A phenylalanine on a strand of the UPF0102 protein SAMN05444285_12210, from Bacteroidota, lay among the hydrophobic and acidic side chains that formed the site for a 124-residue nanobody. All structures and binding outcomes described here were estimated by computation, and none was measured.

Target sequence, possibly one domain of the protein: MVSTRELGDIAEGLAQDYLRKLGYEIKATNWYHGHLELDIVAQDGNELVIVEVKARSGLRYEHPSEAVTNSKIKRIVEAADAYIIEHESELDTRFDVITVIFFQQGHELEHFKDAFYPTM

Starting nanobody: QVQLQESGGGLVQAGDSLRLSCAASGRTRRIKNMGWFRQAPGKEREFVAGIRLSDGSTHYADFVKGRFTISRDNVKNTVYLQMNSLKPEDTAVYYCAAARFKTSLEYELLYAYWGQGTQVTVSS

Predicted structure:
């Protein structure tokens, strides 16, 4: 069994490969600004896409809104704003979540576009 | 960095109107959404109205029911909330918010910049 950090690193690699196959351009990975961090910054056509990657081991996956807390969403939004300012991006911004669930053999990857809507 | 300054709040009677203003200053380029939220004592902050600065499209909370209108002046970097037919239930601190994101207008967590708030009090 690999560590939680190693699962996260593997999941981020899988997410990047998935996004490239969809035709996204990867702009940054593990981007830091002070204490703020973004897992993946990508471009999908004319949209800047901020992707949070969640890795888990097991058979069950919780709802996407339960995978990213409101406090984490707030930090991601702050980090995205800093990225936009620093890189002078003119693109519209979208926030996505990619979940990767690891099993003994293989994984399941799921991509949730515009995932920061309330789950009501 | 963006600074937001609300104005126009006050004490009014039920049925009256008020017009709130929110002036944005600082690095206002690329702000894409602006909106109004409110917080009554003991309650969670809630969405009131939002506007997309690129095309002027708007979205309103259901409780507004046509009583409020959000508008913009891109030259002055200002948005307005015209509040008509005010009710005691509208008593709250009204906050202006801004985002560089072209996403949902009503989702509070997507707004990175917030004003200090302006009090609106509607007496019966």
């Amino acid at each position: 069994m690999v560590s939680t950090r190693e699962l996260g690193d593997i999941a981020e690699g899988l997410a990047q490969d998935y996004l490239r196959k969809l035709g996204y351009e990867i702009k940054a990975t593990n981007w830091y600004h002070g204490h703020l961090e973004l897992d993946i910054v990508a471009q999908d056509g004319n949209e800047l896409v901020i992707v949070e990657v969640k890795a888990r081991s097991g058979l069950r996956y919780e709802h996407p809104s339960e995978a990213v807390t409101n406090s984490k969403i707030k930090r991601i939004v702050e980090a995205a704003d800093a990225y936009i300012i620093e890189h002078e991006s003119e693109l519209d911004t979208r926030f996505d979540v990619i979940t990767v669930i690891f099993f003994q053999q293989g994984h399941e990857l799921e991509h949730f576009k515009d995932a920061f809507y309330p789950t009501m | 960095q963006v600074q937001l300054q609300e104005s126009g709040g006050g004490l009014v009677q039920a049925g009256d109107s008020l017009r709130l203003s929110c002036a944005a200053s600082g690095r206002t380029r690329r702000i894409k959404n602006m909106g109004w939220f409110r917080q009554a004592p003991g309650k969670e902050r809630e969405f009131v109205a939002g506007i997309r600065l690129s095309d002027g499209s708007t979205h309103y909370a259901d409780f507004v029911k046509g009583r409020f209108t959000i508008s913009r002046d891109n030259v002055k970097n200002t948005v307005y909330l015209q509040m008509n037919s005010l009710k005691p239930e509208d008593t709250a601190v009204y906050y202006c918010a801004a985002a560089r994101f072209k996403t949902s207008l009503e989702y509070e967590l997507l707004y990175a910049y917030w004003g200090q708030g302006t009090q609106v009090t509607v007496s019966s």

Residues are numbered sequentially along each chain, not by an antibody scheme. At the start, the nanobody's CDR3 covered that phenylalanine, target F95, and the helical surface from N70 to I85, while CDR1 met the target loop from E88 to D92. Each design added a mutation to the running best, which was initially the starting nanobody.

## Design 1: T103N

On this prediction, T103N would make binding weaker. The original threonine, in CDR3, only grazed target T93 and R94, and the asparagine variant could not be placed on the target with confidence. So little contact was at stake that it did not explain the decline.

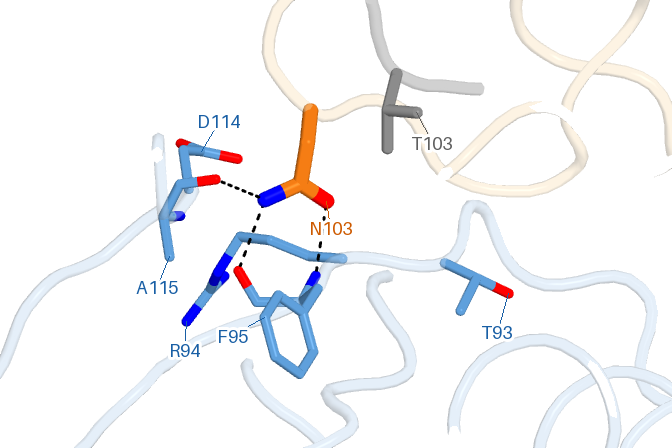
T103N beside target T93, R94 and D114, with the old side chain gray, the new one orange and target residues blue. The close-ups each come from a single predicted structure, whose polar contacts are dashed; a bond that most other predictions lack is treated as absent in the text.

## Design 2: T103I

The modeled complex suggested that T103I left binding about where it was. Isoleucine found no lasting partner on the target, and binder F101 lost its contact with target A80. Isoleucine shares threonine's branching at the β-carbon, which may have preserved the loop's shape, but its extra hydrophobic surface went unused. The starting nanobody remained the running best.

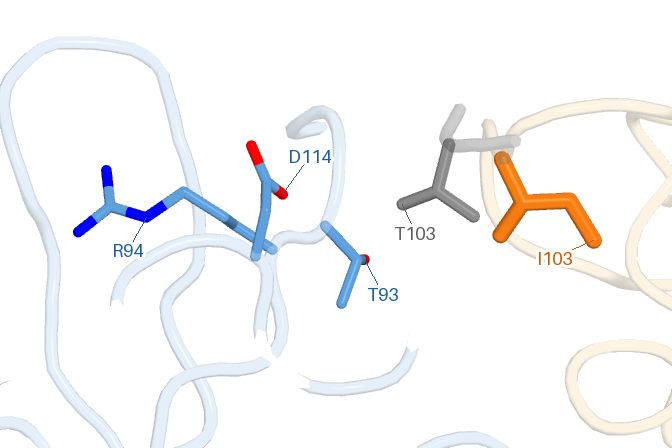
T103I with target T93, R94 and D114.

## Design 3: L109Y

The L109Y variant's predicted engagement with the target faded. The CDR3 leucine had rested against target N70 and I73, and no reliable pose emerged with tyrosine. A rigid aromatic ring may have fitted this helical surface less well than the smaller aliphatic side chain.

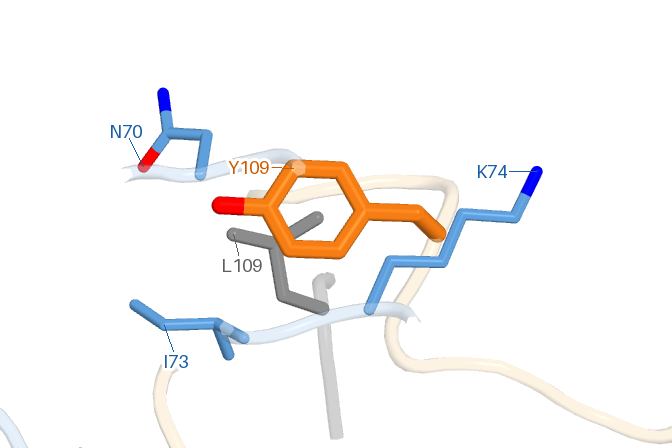
L109Y with target N70, I73 and K74.

## Design 4: L110V

L110V was predicted to weaken binding. This CDR3 leucine had lain against the aromatic rings of target F95 and F116, whereas the valine variant's placement was uncertain. Valine is also hydrophobic but is a carbon shorter, and it plausibly lacked the reach to cover those rings.

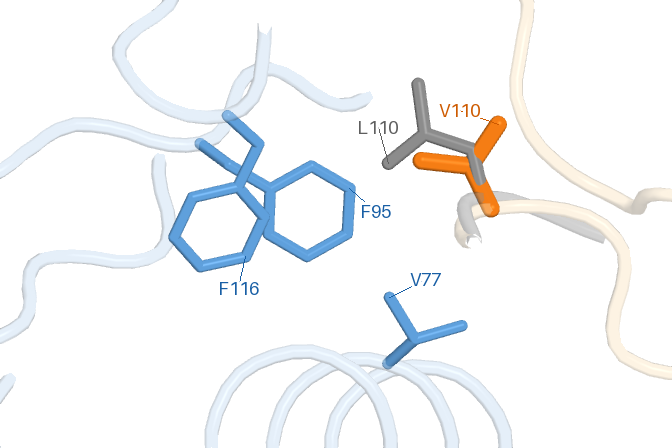
L110V with target V77, F95 and F116.

## Design 5: Y107R

In the calculations, Y107R appeared to be neutral. The CDR3 tyrosine had stretched across target F116, Y117 and P118. Arginine kept the contact with P118 and formed a hydrogen bond to the backbone of F116, while binder T103 and L110 picked up contacts with target Y117. These gains may have offset the loss of the ring, and the mutation was not retained.

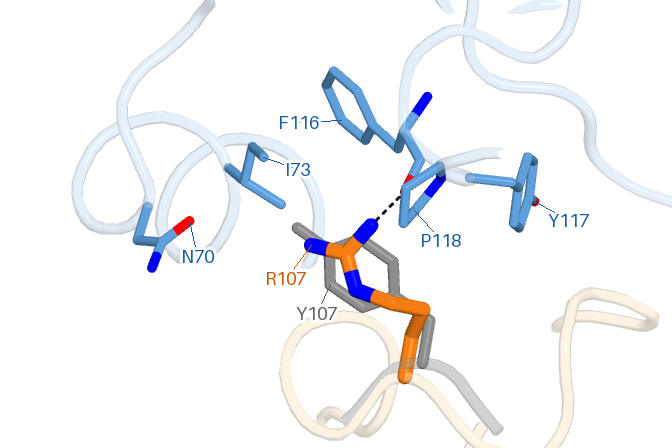
Y107R with target F116, Y117 and P118.

## Design 6: Y107F

The interaction made by the Y107F variant kept roughly the predicted strength of the running best. Phenylalanine preserved the packing against target F116, Y117 and P118 and also reached I73, while binder Q1 came against target I85. The tyrosine hydroxyl thus seemed dispensable, but removing it offered no advantage, and Y107 stayed.

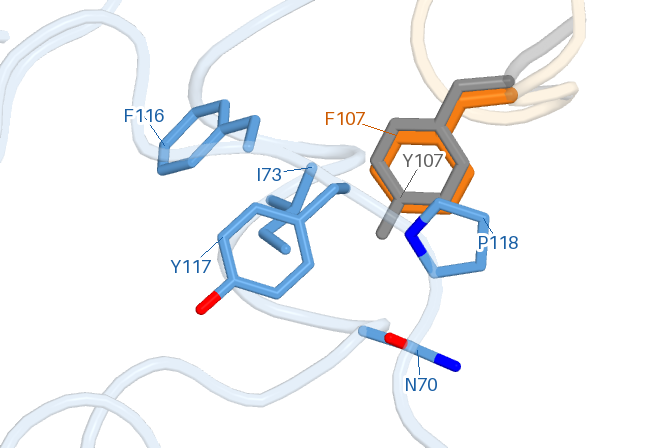
Y107F with target I73, F116, Y117 and P118.

## Design 7: R100Q

With R100Q, binding was expected to be weaker. The CDR3 arginine had formed a salt bridge with target D81 and leaned on I85, one helical turn away. The glutamine variant gave no dependable pose. Being shorter and uncharged, glutamine could not reproduce the ion pair, which was a likely source of the loss.

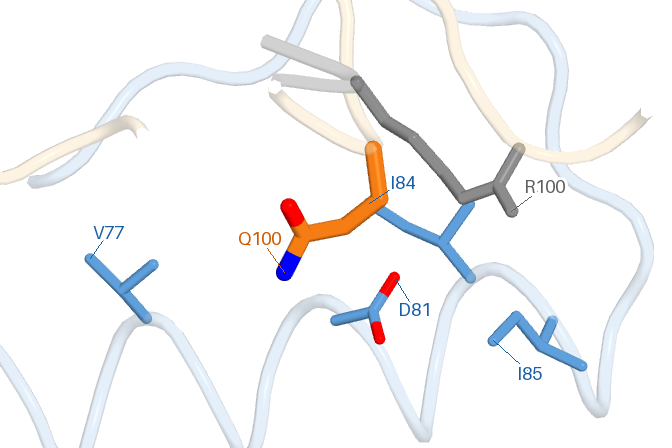
R100Q with target D81, I84 and I85.

## Design 8: R30I

Modeling suggested that R30I greatly loosened binding relative to the running best. In CDR1, R30 had packed against target E88 and E90, with a hydrogen bond to the backbone of E88 and a salt bridge to E90. The isoleucine variant could not be positioned reliably. Charge, length and branching all changed at once, so this design alone could not show which mattered.

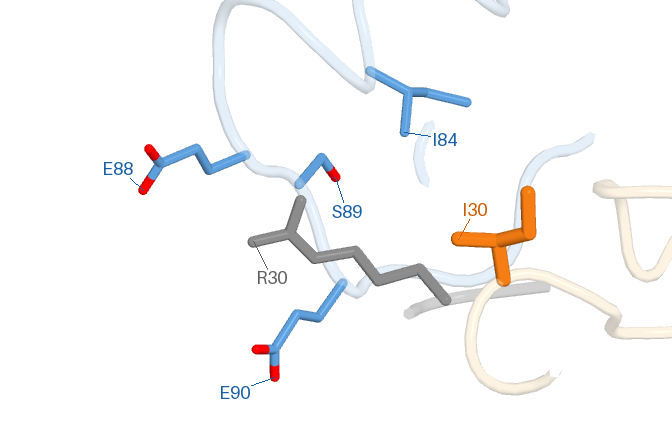
R30I with target E88, S89 and E90.

## Design 9: T103W

Engagement with the target likely fell sharply in the T103W variant, according to the prediction. Threonine's marginal contact with target T93 and R94 gave way to a complex with no well-defined arrangement. The broad, rigid indole may have been hard to accommodate beside the target strand, although no reliable contacts were available to confirm this.

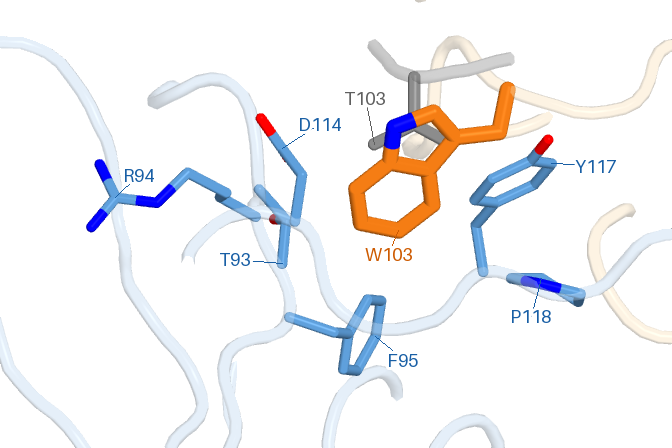
T103W with target T93, R94, D114 and Y117.

## Design 10: R27L

R27L had no appreciable effect on predicted binding. The CDR1 arginine had only brushed target I85, and leucine made no consistent contact with the target. A hydrophobic residue might have suited an isoleucine partner, but this position seemed too peripheral to benefit. R27 was kept.

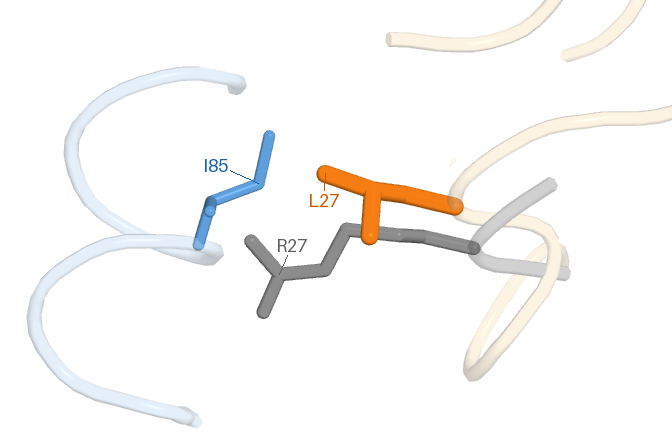
R27L with target I85.

## Design 11: F101R

As modeled, F101R appeared to compromise binding severely. This CDR3 phenylalanine had sat between helical V77, A80, D81 and I84 of the target and the strand residues T93 and F95. No trustworthy pose was found with arginine. Despite the nearby D81, the patch was mostly nonpolar, and burying a charge there would probably have been costly.

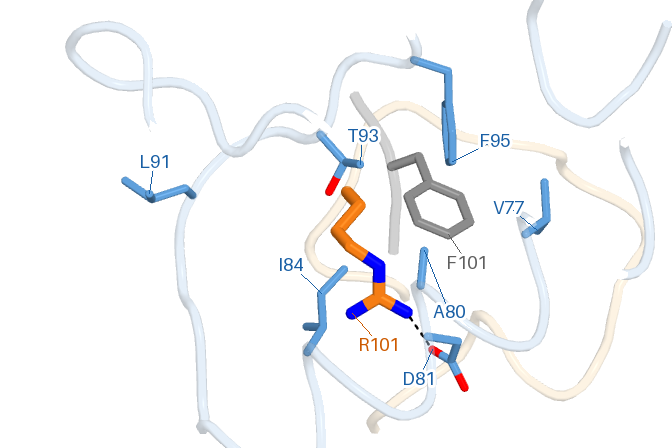
F101R with target V77, A80, D81, I84, T93 and F95.

## Design 12: R29Y

The R29Y variant's interaction lost predicted strength against the running best. R29, in CDR1, had made only glancing contact with target E90, and the tyrosine variant's pose was unresolved. Direct contacts explained little, though a positive charge near this acidic loop may have helped through longer-range attraction.

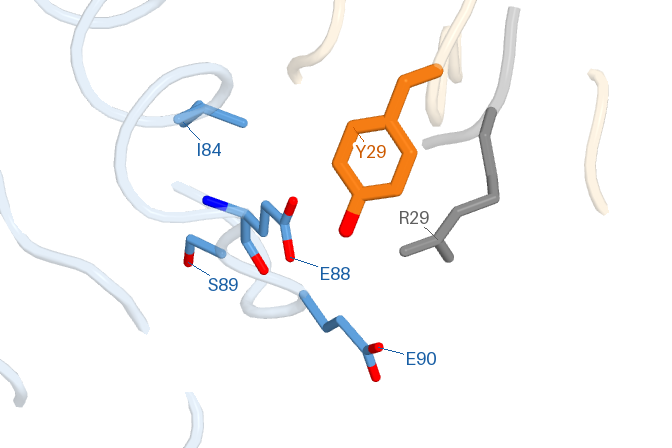
R29Y with target E88, S89 and E90.

## Design 13: R30L

By this estimate, R30L would make binding stronger, and the variant became the running best. Leucine still packed against target E88 and E90, but without arginine's salt bridge or backbone hydrogen bond. Those polar interactions were therefore apparently expendable, and their loss could not by itself account for the R30I result. Leucine branches one carbon farther from the backbone than isoleucine, and it may resemble the stem of arginine closely enough to lie against the glutamates without disturbing CDR1.

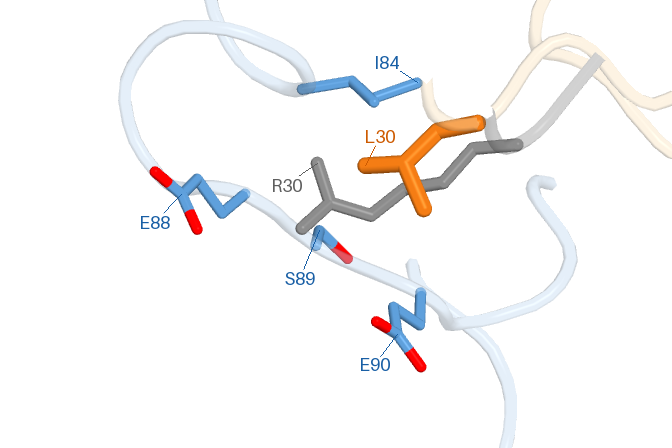
R30L with target E88, S89 and E90.

## Design 14: Y107F with L30 in place

The modeled complex indicated that Y107F, now on the R30L background, again did not change binding. Both rings packed against target F116, Y117 and P118, while binder R100 lost its packing against target D81. The agreement between backgrounds supported the view that the hydroxyl contributed little. The running best kept its tyrosine.

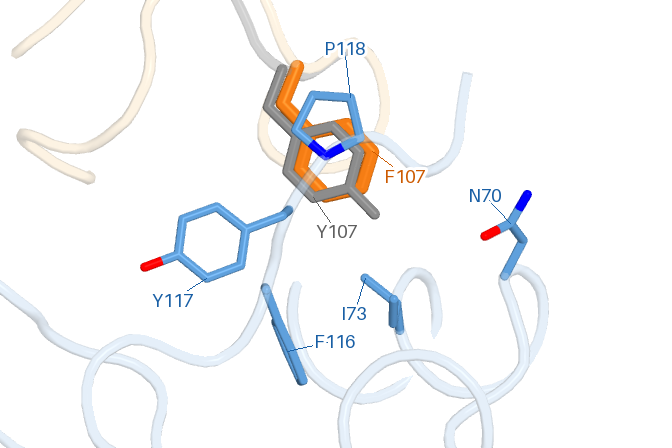
Y107F on the R30L background, with target F116, Y117 and P118.

## Design 15: L109F

The L109F variant's computed engagement with the target dropped steeply. In the running best, leucine touched target N70, I73 and K74, whereas phenylalanine yielded no convincing pose. Since both aromatic replacements fared worse, the ring's bulk or shape was a likelier cause than tyrosine's hydroxyl. The contacts did not show why phenylalanine cost so much.

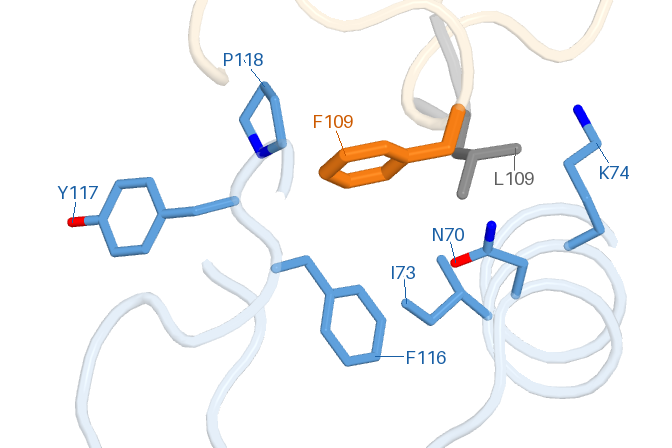
L109F laid onto the earlier design's pose, with target N70, I73 and K74.

## Design 16: T103R

T103R was predicted to improve binding greatly and was carried forward alongside R30L. Where threonine had scarcely reached target T93, arginine formed salt bridges with E47 and D114 and packed against R94, D114 and Y117. These gains apparently outweighed the nearby like charge of target R94, as well as the loss of binder K32's hydrogen bond to the backbone of target L91 and binder L110's contact with target F116. Arginine's long, flexible chain could carry a positive charge to the two acids, something asparagine, isoleucine and tryptophan could not offer.

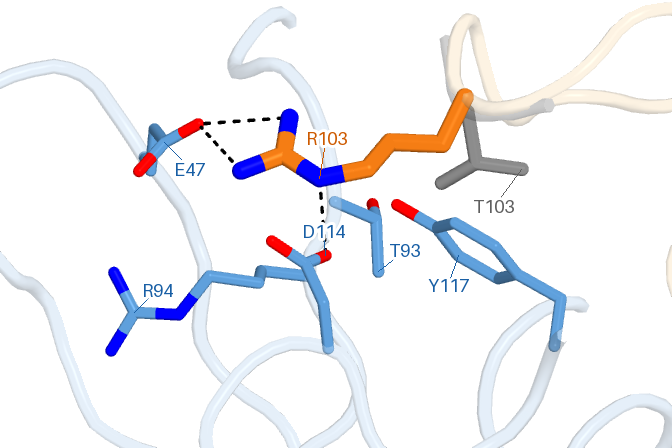
T103R with target E47, R94, D114 and Y117.

## Design 17: F101I

In the prediction, F101I appeared to boost binding, and it joined R30L/T103R in the running best. Isoleucine kept the contacts with target V77, T93 and F95 but gave up those with A80, D81 and I84, and binder R29 lost a salt bridge with target E90. A smaller footprint did not explain the gain. Possibly the compact side chain seated more comfortably between helix and strand while preserving the nonpolar character that F101R had removed.

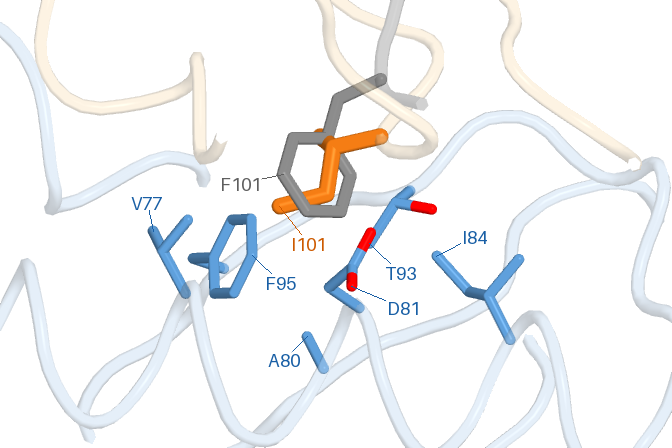
F101I with target V77, A80, D81, I84, T93 and F95.

## Design 18: A112V

The A112V variant's interaction held about the same computed strength as the running best. The CDR3 alanine had touched target D81, and valine extended this to V77 and E78, while binder I101 gained a contact with target A80. The added packing, partly against acidic residues, brought no evident benefit, so alanine was retained.

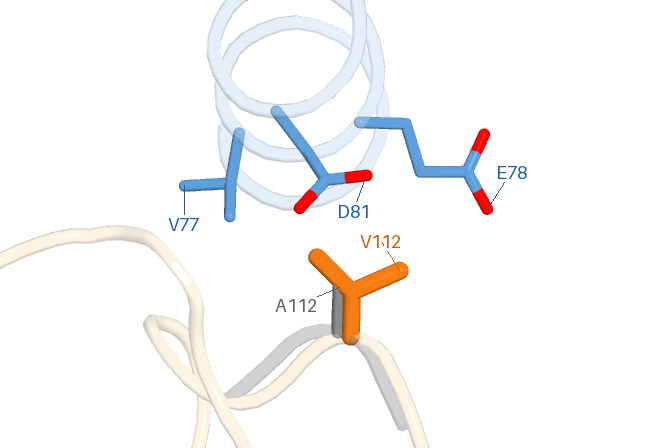
A112V with target V77, E78 and D81.

## What the predictions favored

The best design overall was R30L/F101I/T103R. It had a confidently modeled interface and was predicted to bind far better than the starting nanobody.

Final nanobody: QVQLQESGGGLVQAGDSLRLSCAASGRTRLIKNMGWFRQAPGKEREFVAGIRLSDGSTHYADFVKGRFTISRDNVKNTVYLQMNSLKPEDTAVYYCAAARIKRSLEYELLYAYWGQGTQVTVSS

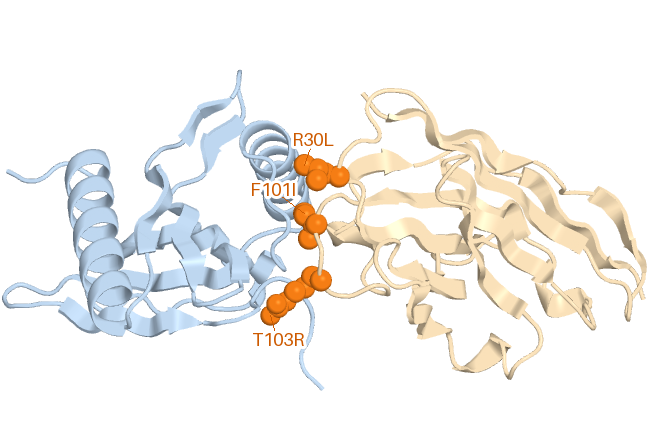
The whole final complex, with the target pale blue, the binder pale orange and the side chains that differ from the start as orange spheres.

The predictions favored aliphatic CDR3 side chains over the target's hydrophobic surface: isoleucine at binder position 101 against target V77, T93 and F95, leucine at 110 against F95 and Y117, and leucine at 109 against N70, I73 and K74. Alongside these, they favored arginines able to reach the target's acids, at 100 for D81 and at 103 for E47 and D114. At the target's E88–E90 loop, the preference was for leucine at 30 and for keeping R29, which paired with target E88 in the final model. Binder K32, K102 and Y113 also contacted the target but were never varied, and positions 27, 107 and 112 tolerated the replacements tried without gain.

The changes to avoid, on these predictions, were arginine in the nonpolar patch at 101, aromatic rings at 109, a shortening to valine at 110, isoleucine at 30, asparagine or tryptophan at 103, and the uncharged replacements R100Q and R29Y. The target appeared to want well-fitted hydrophobic side chains at the center of the site, flanked by positive charges placed to meet its acidic residues.